Q: The target is a CBS domain containing protein from Sulfolobaceae: MKLKEIIQSRDPLTINYNYKIKDALELMRKGNTNFPLVVNDKNEIVGIVTQRVITRALGGNANLDTKIADIMIKTVITVSGNEELLDVFILMAKNNVNHLVVTDPKGKAVGVVSLRDVLYAIQRECEVE
The starting nanobody, numbered sequentially along the chain, is: QVQLVESGGGLVQAGGSLRLSCAASGSSISDYEIGWYRQAPGKQRELVAVISSLGSTEYADSVEGRSTISSDNAKNTVYLQLSSLKPEDTAVYYCNARSEIISYNNPSPDYWGQGTQVTVSS

Co-folded model of the target and the binder:
């Protein structure tokens, strides 16, 4: 099973890194994705913000006016949607990362996947006969 | 950070074969997605083939079935084997290295070689 087969949208949700937590929460509530991409003013990917990241930040010193750039995951690995799920799992384990940005052959982001998503999809594939 | 040098281009008759090489220095090719692109006069640059750092490959429809991209990590080199060459394959062929790691301070570094001319005569 290829990574692109578990991506539902080719236009992942983005938010500018200067936006606030409240803006990210609203975007996640309205969007079809749990892992909005964070972009800079040049529309380049600079991070990932997840509901878990936001929840942990709010449980600490952050508030709804805290900027996304201050809480986001700042190191992002990209991977082709044409990769096999087991190879993607090995890559995530080797690099100790829980999220990847999925790209098409031209380098355009087409989704975000979590380690949990990859493992769940591998488990489902093993259950199909 | 990585420098790319293409070689192996030249003049070849239709139906012939060539092997293009992309030699990398300064960094390991295992840290990059490596692609071959081509540009014919008056045309936009187009993807020919790409190999990821994990070894997965993808080919343009125009060369699928008659091209093979491969890597040799020991020689730090990526190859493009082209066979059954056609006059429409005539172009300058470029090697590209794209980082698969994006960070806040370095969001999308791409590196390009100088290109190698492939000319296919009828």
């Amino acid at each position: 099973m290829k990574l692109k087969e578990i991506i539902q949208s080719r236009d992942p949700l983005t938010i500018n890194y200067n936006y606030k937590i409240k803006d990210a929460l609203e975007l996640m509530r309205k969007g079809n994705t749990n892992f909005p991409l964070v972009v800079n003013d040049k529309n380049e990917i600079v991070g990932i913000v997840t509901q878990r990241v936001i929840t942990r930040a709010l449980g600490g010193n952050a508030n709804l006016d805290t900027k996304i750039a201050d809480i986001m995951i700042k190191t992002v690995i990209t991977v082709s949607g044409n990769e096999e799920l087991l190879d993607v799992f090995i890559l995530m384990a080797k690099n100790n990362v829980n999220h990847l940005v999925v790209t098409d052959p031209k380098g355009k982001a087409v989704g975000v996947v979590s380690l949990r998503d990859v493992l769940y999809a591998i488990q489902r594939e093993c259950e199909v006969e | 950070q990585v420098q790319l040098v293409e070689s192996g281009g030249g003049l070849v008759q239709a139906g012939g074969s060539l092997r293009l090489s992309c030699a990398a220095s300064g960094s390991s090719i295992s840290d990059y997605e490596i692609g071959w692109y081509r540009q014919a006069p008056g045309k936009q640059r187009e993807l020919v083939a790409v190999i990821s750092s994990l070894g997965s490959t993808e080919y343009a429809d125009s060369v699928e079935g008659r091209s093979t991209i491969s890597s040799d990590n020991a020689k730090n080199t990526v190859y493009l084997q082209l066979s059954s060459l056609k006059p429409e394959d005539t172009a300058v062929y470029y090697c590209n290295a794209r980082s698969e790691i994006i960070s806040y301070n370095n969001p999308s570094p791409d590196y390009w070689g100088q290109g190698t001319q492939v000319t296919v005569s009828s």

A: All structures and binding changes here are computed from predicted interfaces rather than measured.

Q: Does the E33S+S56F mutant gain or lose affinity for the target?

A: It is predicted to lose affinity, so the starting design remains the parent. The edits remove a negative charge from the binder's CDR1 and add an aromatic ring to CDR2. Neither parent nor mutant docks convincingly, so contacts cannot explain the loss.

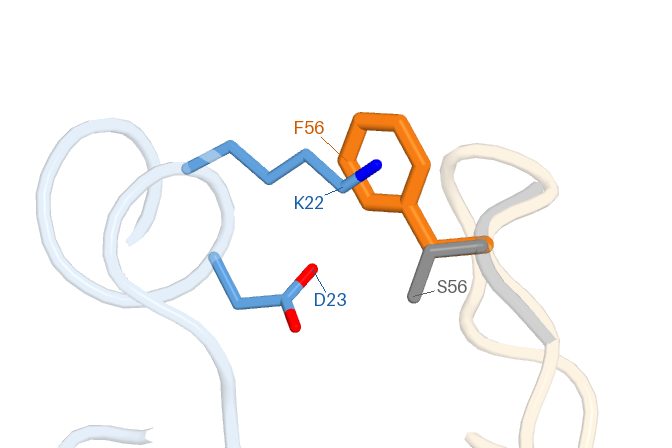
S56F near target Lys22 and Asp23, with the parent overlaid on the mutant's pose; the old side chain is gray, the new one orange and target residues blue. Here and below, any dashes link polar atoms that lie close in one sampled model; the description keeps to bonds found in a majority of the models.

Q: Does P107A lose or gain affinity relative to the parent?

A: It loses modelled affinity. Proline restricts the backbone, so alanine may loosen the binder's CDR3, but there is no reliable pose to check that against.

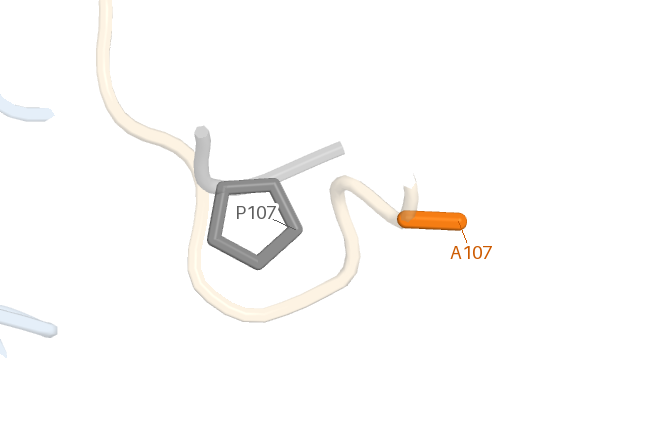
P107A with the parent overlaid and no target residue close enough to draw.

Q: Can S52D+Y104R be regarded as beneficial for engaging the target?

A: No, it is predicted to be detrimental. The binder acquires an acid in CDR2 and trades a CDR3 aromatic ring for a positive charge. Its placement stays uncertain, and the two effects cannot be separated.

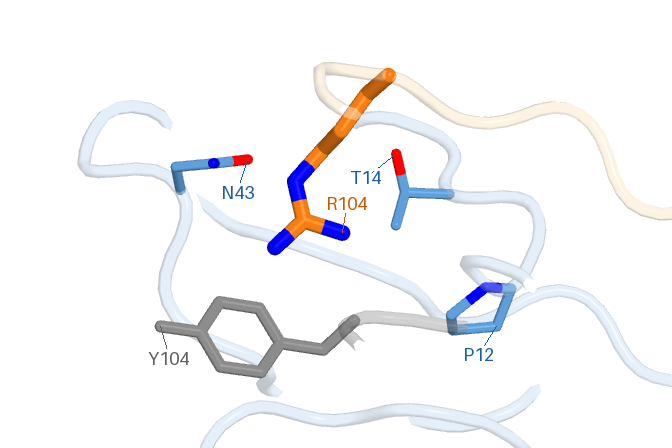
Y104R with the parent overlaid, near target Pro12, Thr14 and Asn43.

Q: What's the binding outcome of R98M?

A: A computed reduction. Methionine keeps a long side chain at the base of CDR3 but lacks arginine's charge and hydrogen-bond donors. No dependable contacts show which matters.

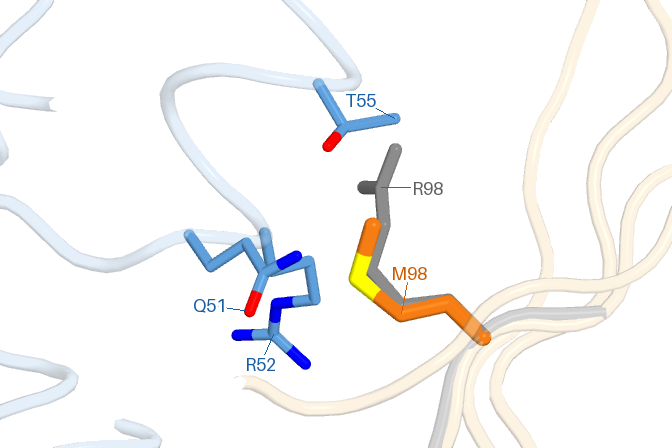
R98M with the parent overlaid, near target Gln51, Arg52 and Thr55.

Q: Is I102V a gain, a loss or neutral for binding?

A: A predicted loss. Valine is one carbon smaller and offers this CDR3 position less packing surface, a tentative explanation while the docking is unresolved.

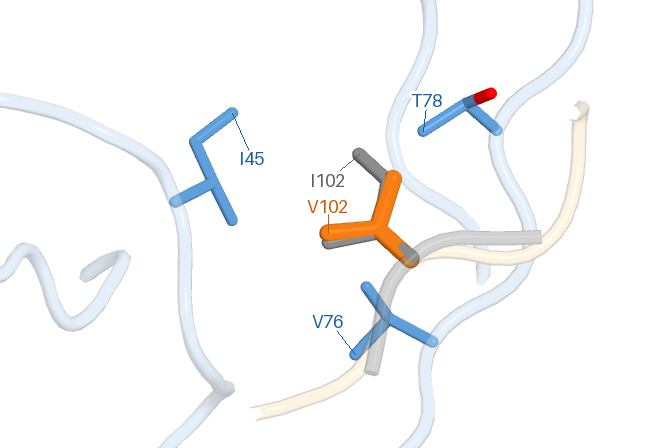
I102V near target Ile45, Val76 and Thr78.

Q: What's S56G likely to do to binding?

A: The model expects it to diminish binding. Glycine removes a CDR2 hydroxyl and frees the backbone. Both mutants lacking binder Ser56 have fared worse, so the hydroxyl may be useful, though neither has a trustworthy pose.

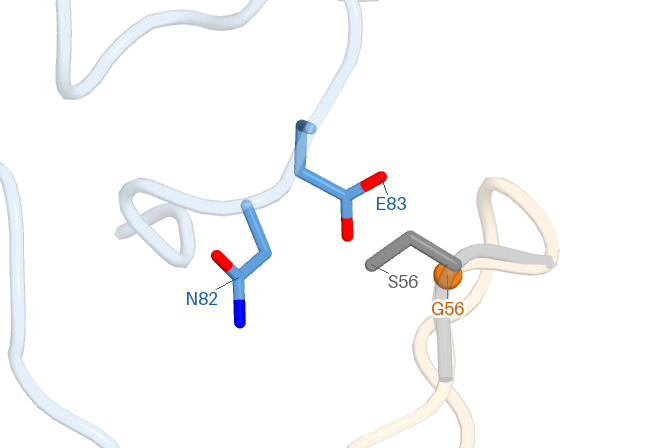
S56G near target Asn82 and Glu83.

Q: Does L54N+E58D gain or lose affinity?

A: It loses predicted affinity. In CDR2, a hydrophobic side chain turns polar and an acid is shortened. Lost packing or lost reach could be responsible, but the binder's position is too uncertain to tell.

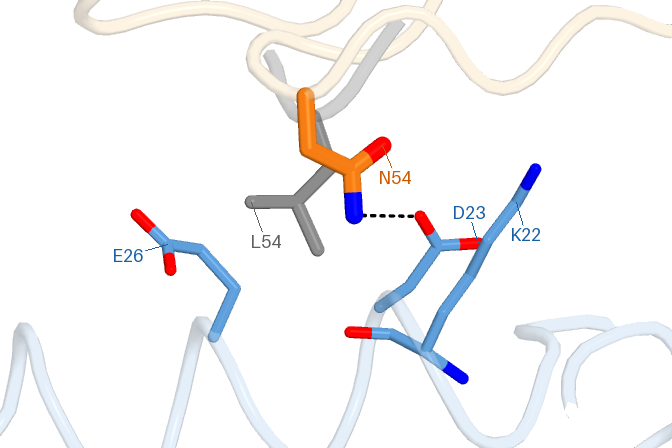
L54N with the parent overlaid, near target Lys22, Asp23 and Glu26.

Q: How does I101F compare with the parent in affinity?

A: It is computed to bind more weakly. This CDR3 position stays hydrophobic but takes a larger, flat ring. No clear binding mode emerges to explain the drop.

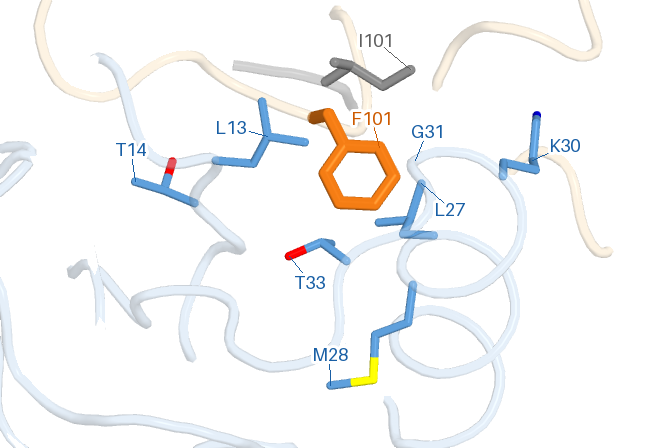
I101F with the parent overlaid, near target residues including Leu13, Leu27 and Met28.

Q: Is E58S+S103Y beneficial?

A: No, the prediction is that it is detrimental. CDR2 gives up an acid while CDR3 gains a bulky ring. With the docking still ambiguous, neither edit can be singled out.

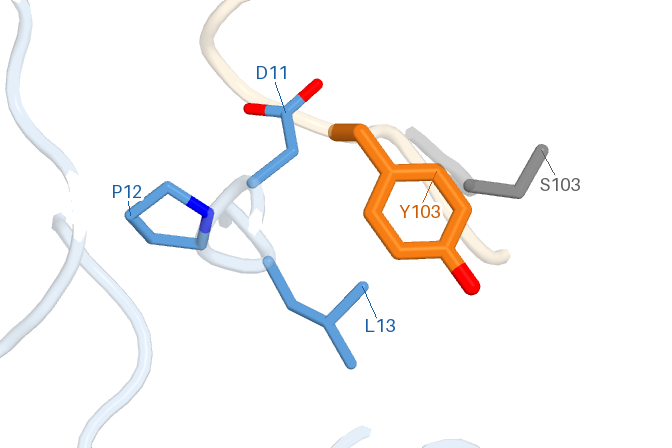
S103Y with the parent overlaid, near target Asp11, Pro12 and Leu13.

Q: What's the outcome of S99D for binding?

A: A modelled reduction. The edit puts a negative charge between binder Arg98 and Glu100 in CDR3. There are no reliable target contacts to interpret, before or after.

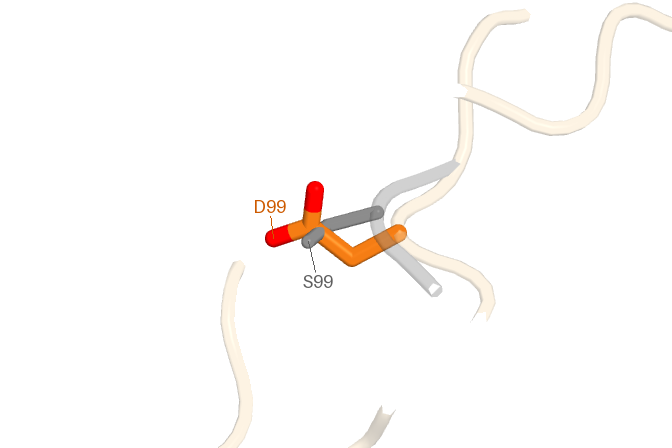
S99D with the parent overlaid and no target residue within drawing range.

Q: Would you label S52G+S56R a gain, a loss or neutral?

A: A loss, as predicted. Two small CDR2 hydroxyls give way to a flexible glycine and a long, charged arginine. This fits a role for the serines, though the pose remains undetermined.

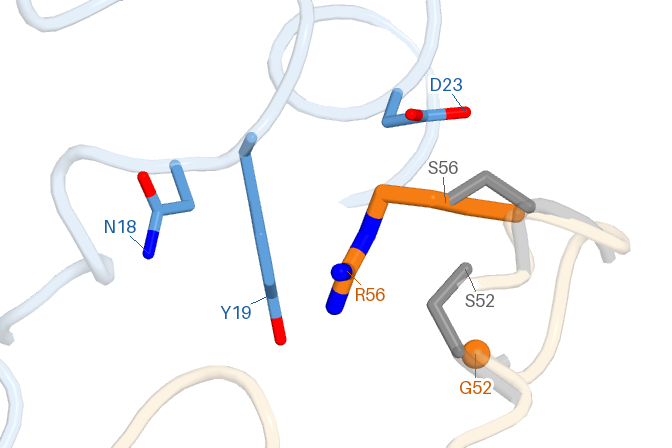
S52G+S56R with the parent overlaid, near target Asn18, Tyr19 and Asp23.

Q: What's Y104F likely to do?

A: It is expected to weaken binding. Only a hydroxyl leaves this CDR3 side chain, which suggests that a ring alone is no substitute for tyrosine. The uncertain docking identifies no partner for that hydroxyl.

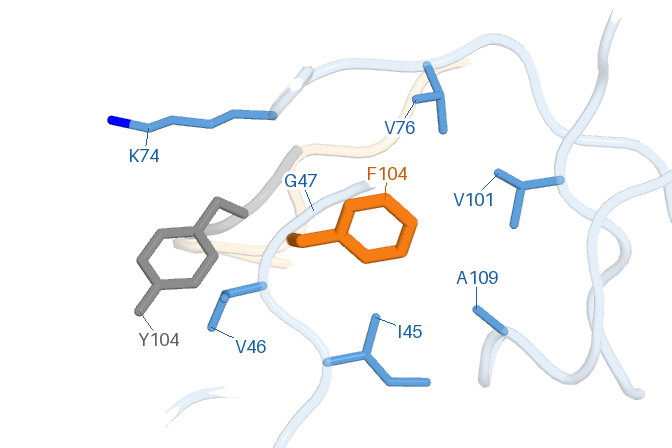
Y104F with the parent overlaid, near target residues including Val46, Lys74 and Val76.

Q: Does S99T gain or lose affinity?

A: It is predicted to lose affinity. Threonine keeps the hydroxyl and adds a methyl branch. Since aspartate also fared worse, this CDR3 position may prefer serine's small size, but no settled pose supports that.

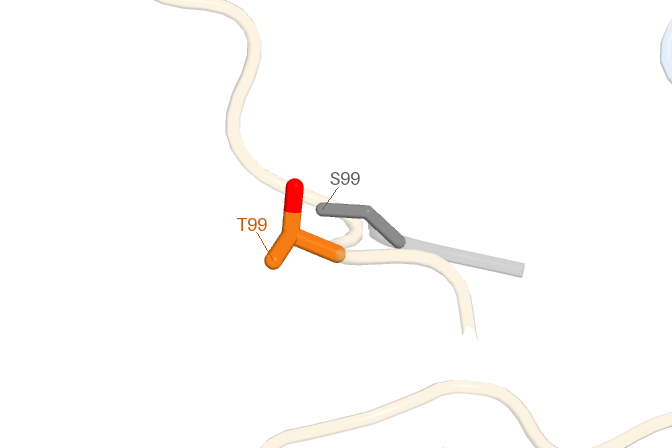
S99T, with no target residue close enough to draw.

Q: Relative to the parent, does S108K lose or gain affinity?

A: It shows a large predicted gain and becomes the parent. The binder now adopts a well-defined pose, yet its new CDR3 Lys108 makes no persistent contact with the target. The effect may be indirect, through loop shape or charge.

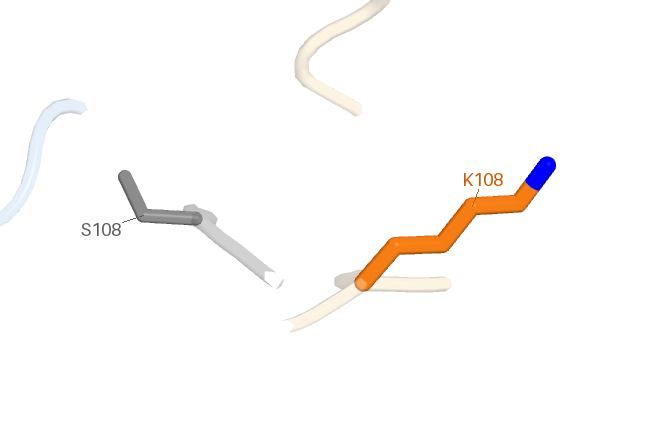
S108K with the previous parent overlaid and no target residue near enough to show.

Q: Can E33T+N106R be considered beneficial?

A: Yes, it is predicted to be beneficial, and both edits join S108K in the parent. Binder Glu33 in CDR1 only grazed target Ser80 and Pro105, and Thr33 has no lasting contact. CDR3 position 106 has none as either asparagine or arginine.

The packing shifts elsewhere. Binder Leu47 now rests against target Lys106, and binder Pro107 against target Glu44 and Val46, while binder Ile102 stops packing against target Val46 and Val76. The binder may be seated better, though neither edit can take the credit alone.

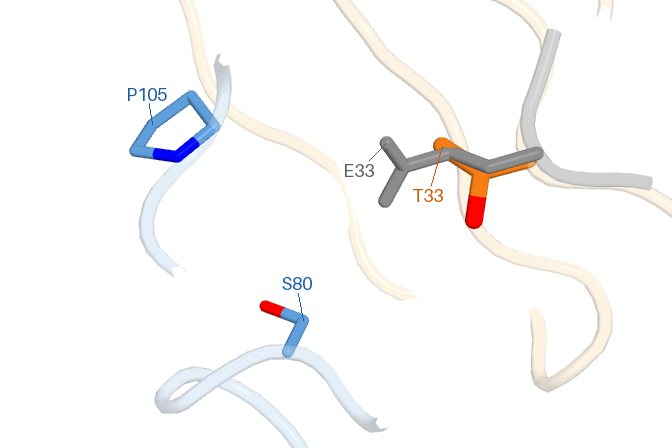
E33T near target Ser80 and Pro105.

Q: What's the binding outcome of D31G?

A: A computed improvement, so it is carried forward. Neither aspartate nor glycine at this CDR1 position touches the target consistently. Removing a charge or freeing the backbone might help, but the contacts offer no explanation.

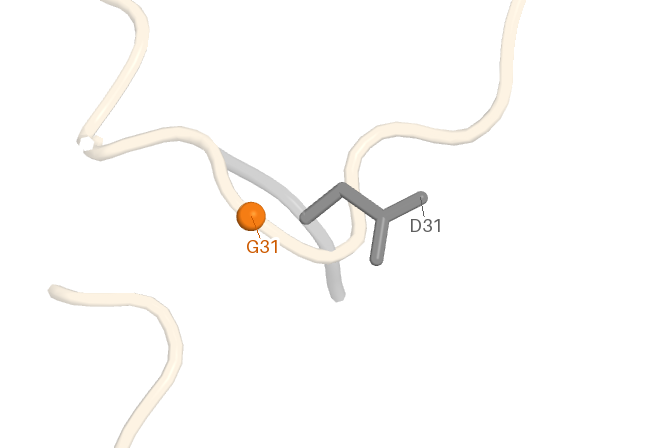
D31G, with no target residue within drawing range.

Q: Which design is best overall?

A: The one carrying D31G+E33T+N106R+S108K, which is predicted to bind far better than the start and has a confidently modelled interface: QVQLVESGGGLVQAGGSLRLSCAASGSSISGYTIGWYRQAPGKQRELVAVISSLGSTEYADSVEGRSTISSDNAKNTVYLQLSSLKPEDTAVYYCNARSEIISYNRPKPDYWGQGTQVTVSS

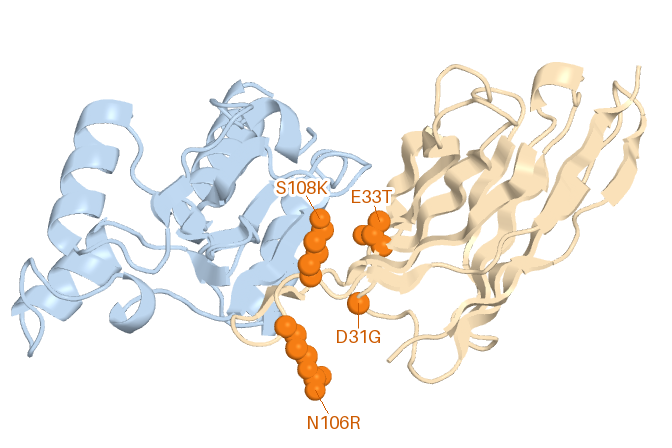
The whole final complex, with the target pale blue, the binder pale orange and the side chains that differ from the start as orange spheres.

Q: What does this target want from a binder?

A: The predictions favor a CDR3 that pairs with an exposed stretch of target backbone, much as one strand joins another. Binder Glu100, Ile102 and Tyr104 form backbone hydrogen bonds with target Thr78, Val76 and Lys74, respectively. Hydrophobic and aromatic side chains add packing: binder Ile102 against target Ile45 and Thr78, binder Tyr104 against target Tyr17, Val46, Met72 and Lys74, and binder Pro107 against target Glu44 and Val46.

In CDR2, they favor small hydroxyl side chains, with binder Ser52 and Ser56 both hydrogen bonding to target Glu83. Binder Leu54 lies against that same glutamate, and binder Glu58 reaches target Asn82 for another hydrogen bond.

The target loop around Pro105 suits both nonpolar cover and hydrogen-bond donors. Binder Leu47, Val50 and Glu58 pack against the proline, while binder Arg98 hydrogen bonds to the backbone of target Pro105 and Lys106.

The model argues against trimming binder Ile102 or Pro107, losing the hydroxyl of Ser56 or Tyr104, replacing Arg98 with methionine, or enlarging Ser99 or Ile101. Those edits were made on a parent with an uncertain pose, so any link to the final contacts is an inference.

The retained edits all make the binder less negative at positions without steady target contact. That might suit a site containing target Glu44, Glu83, Asp87 and Asp104, but mutants with arginine at binder position 56 or 104, each alongside another edit, fared worse. The predictions favor keeping the contact residues and tuning the loops around them.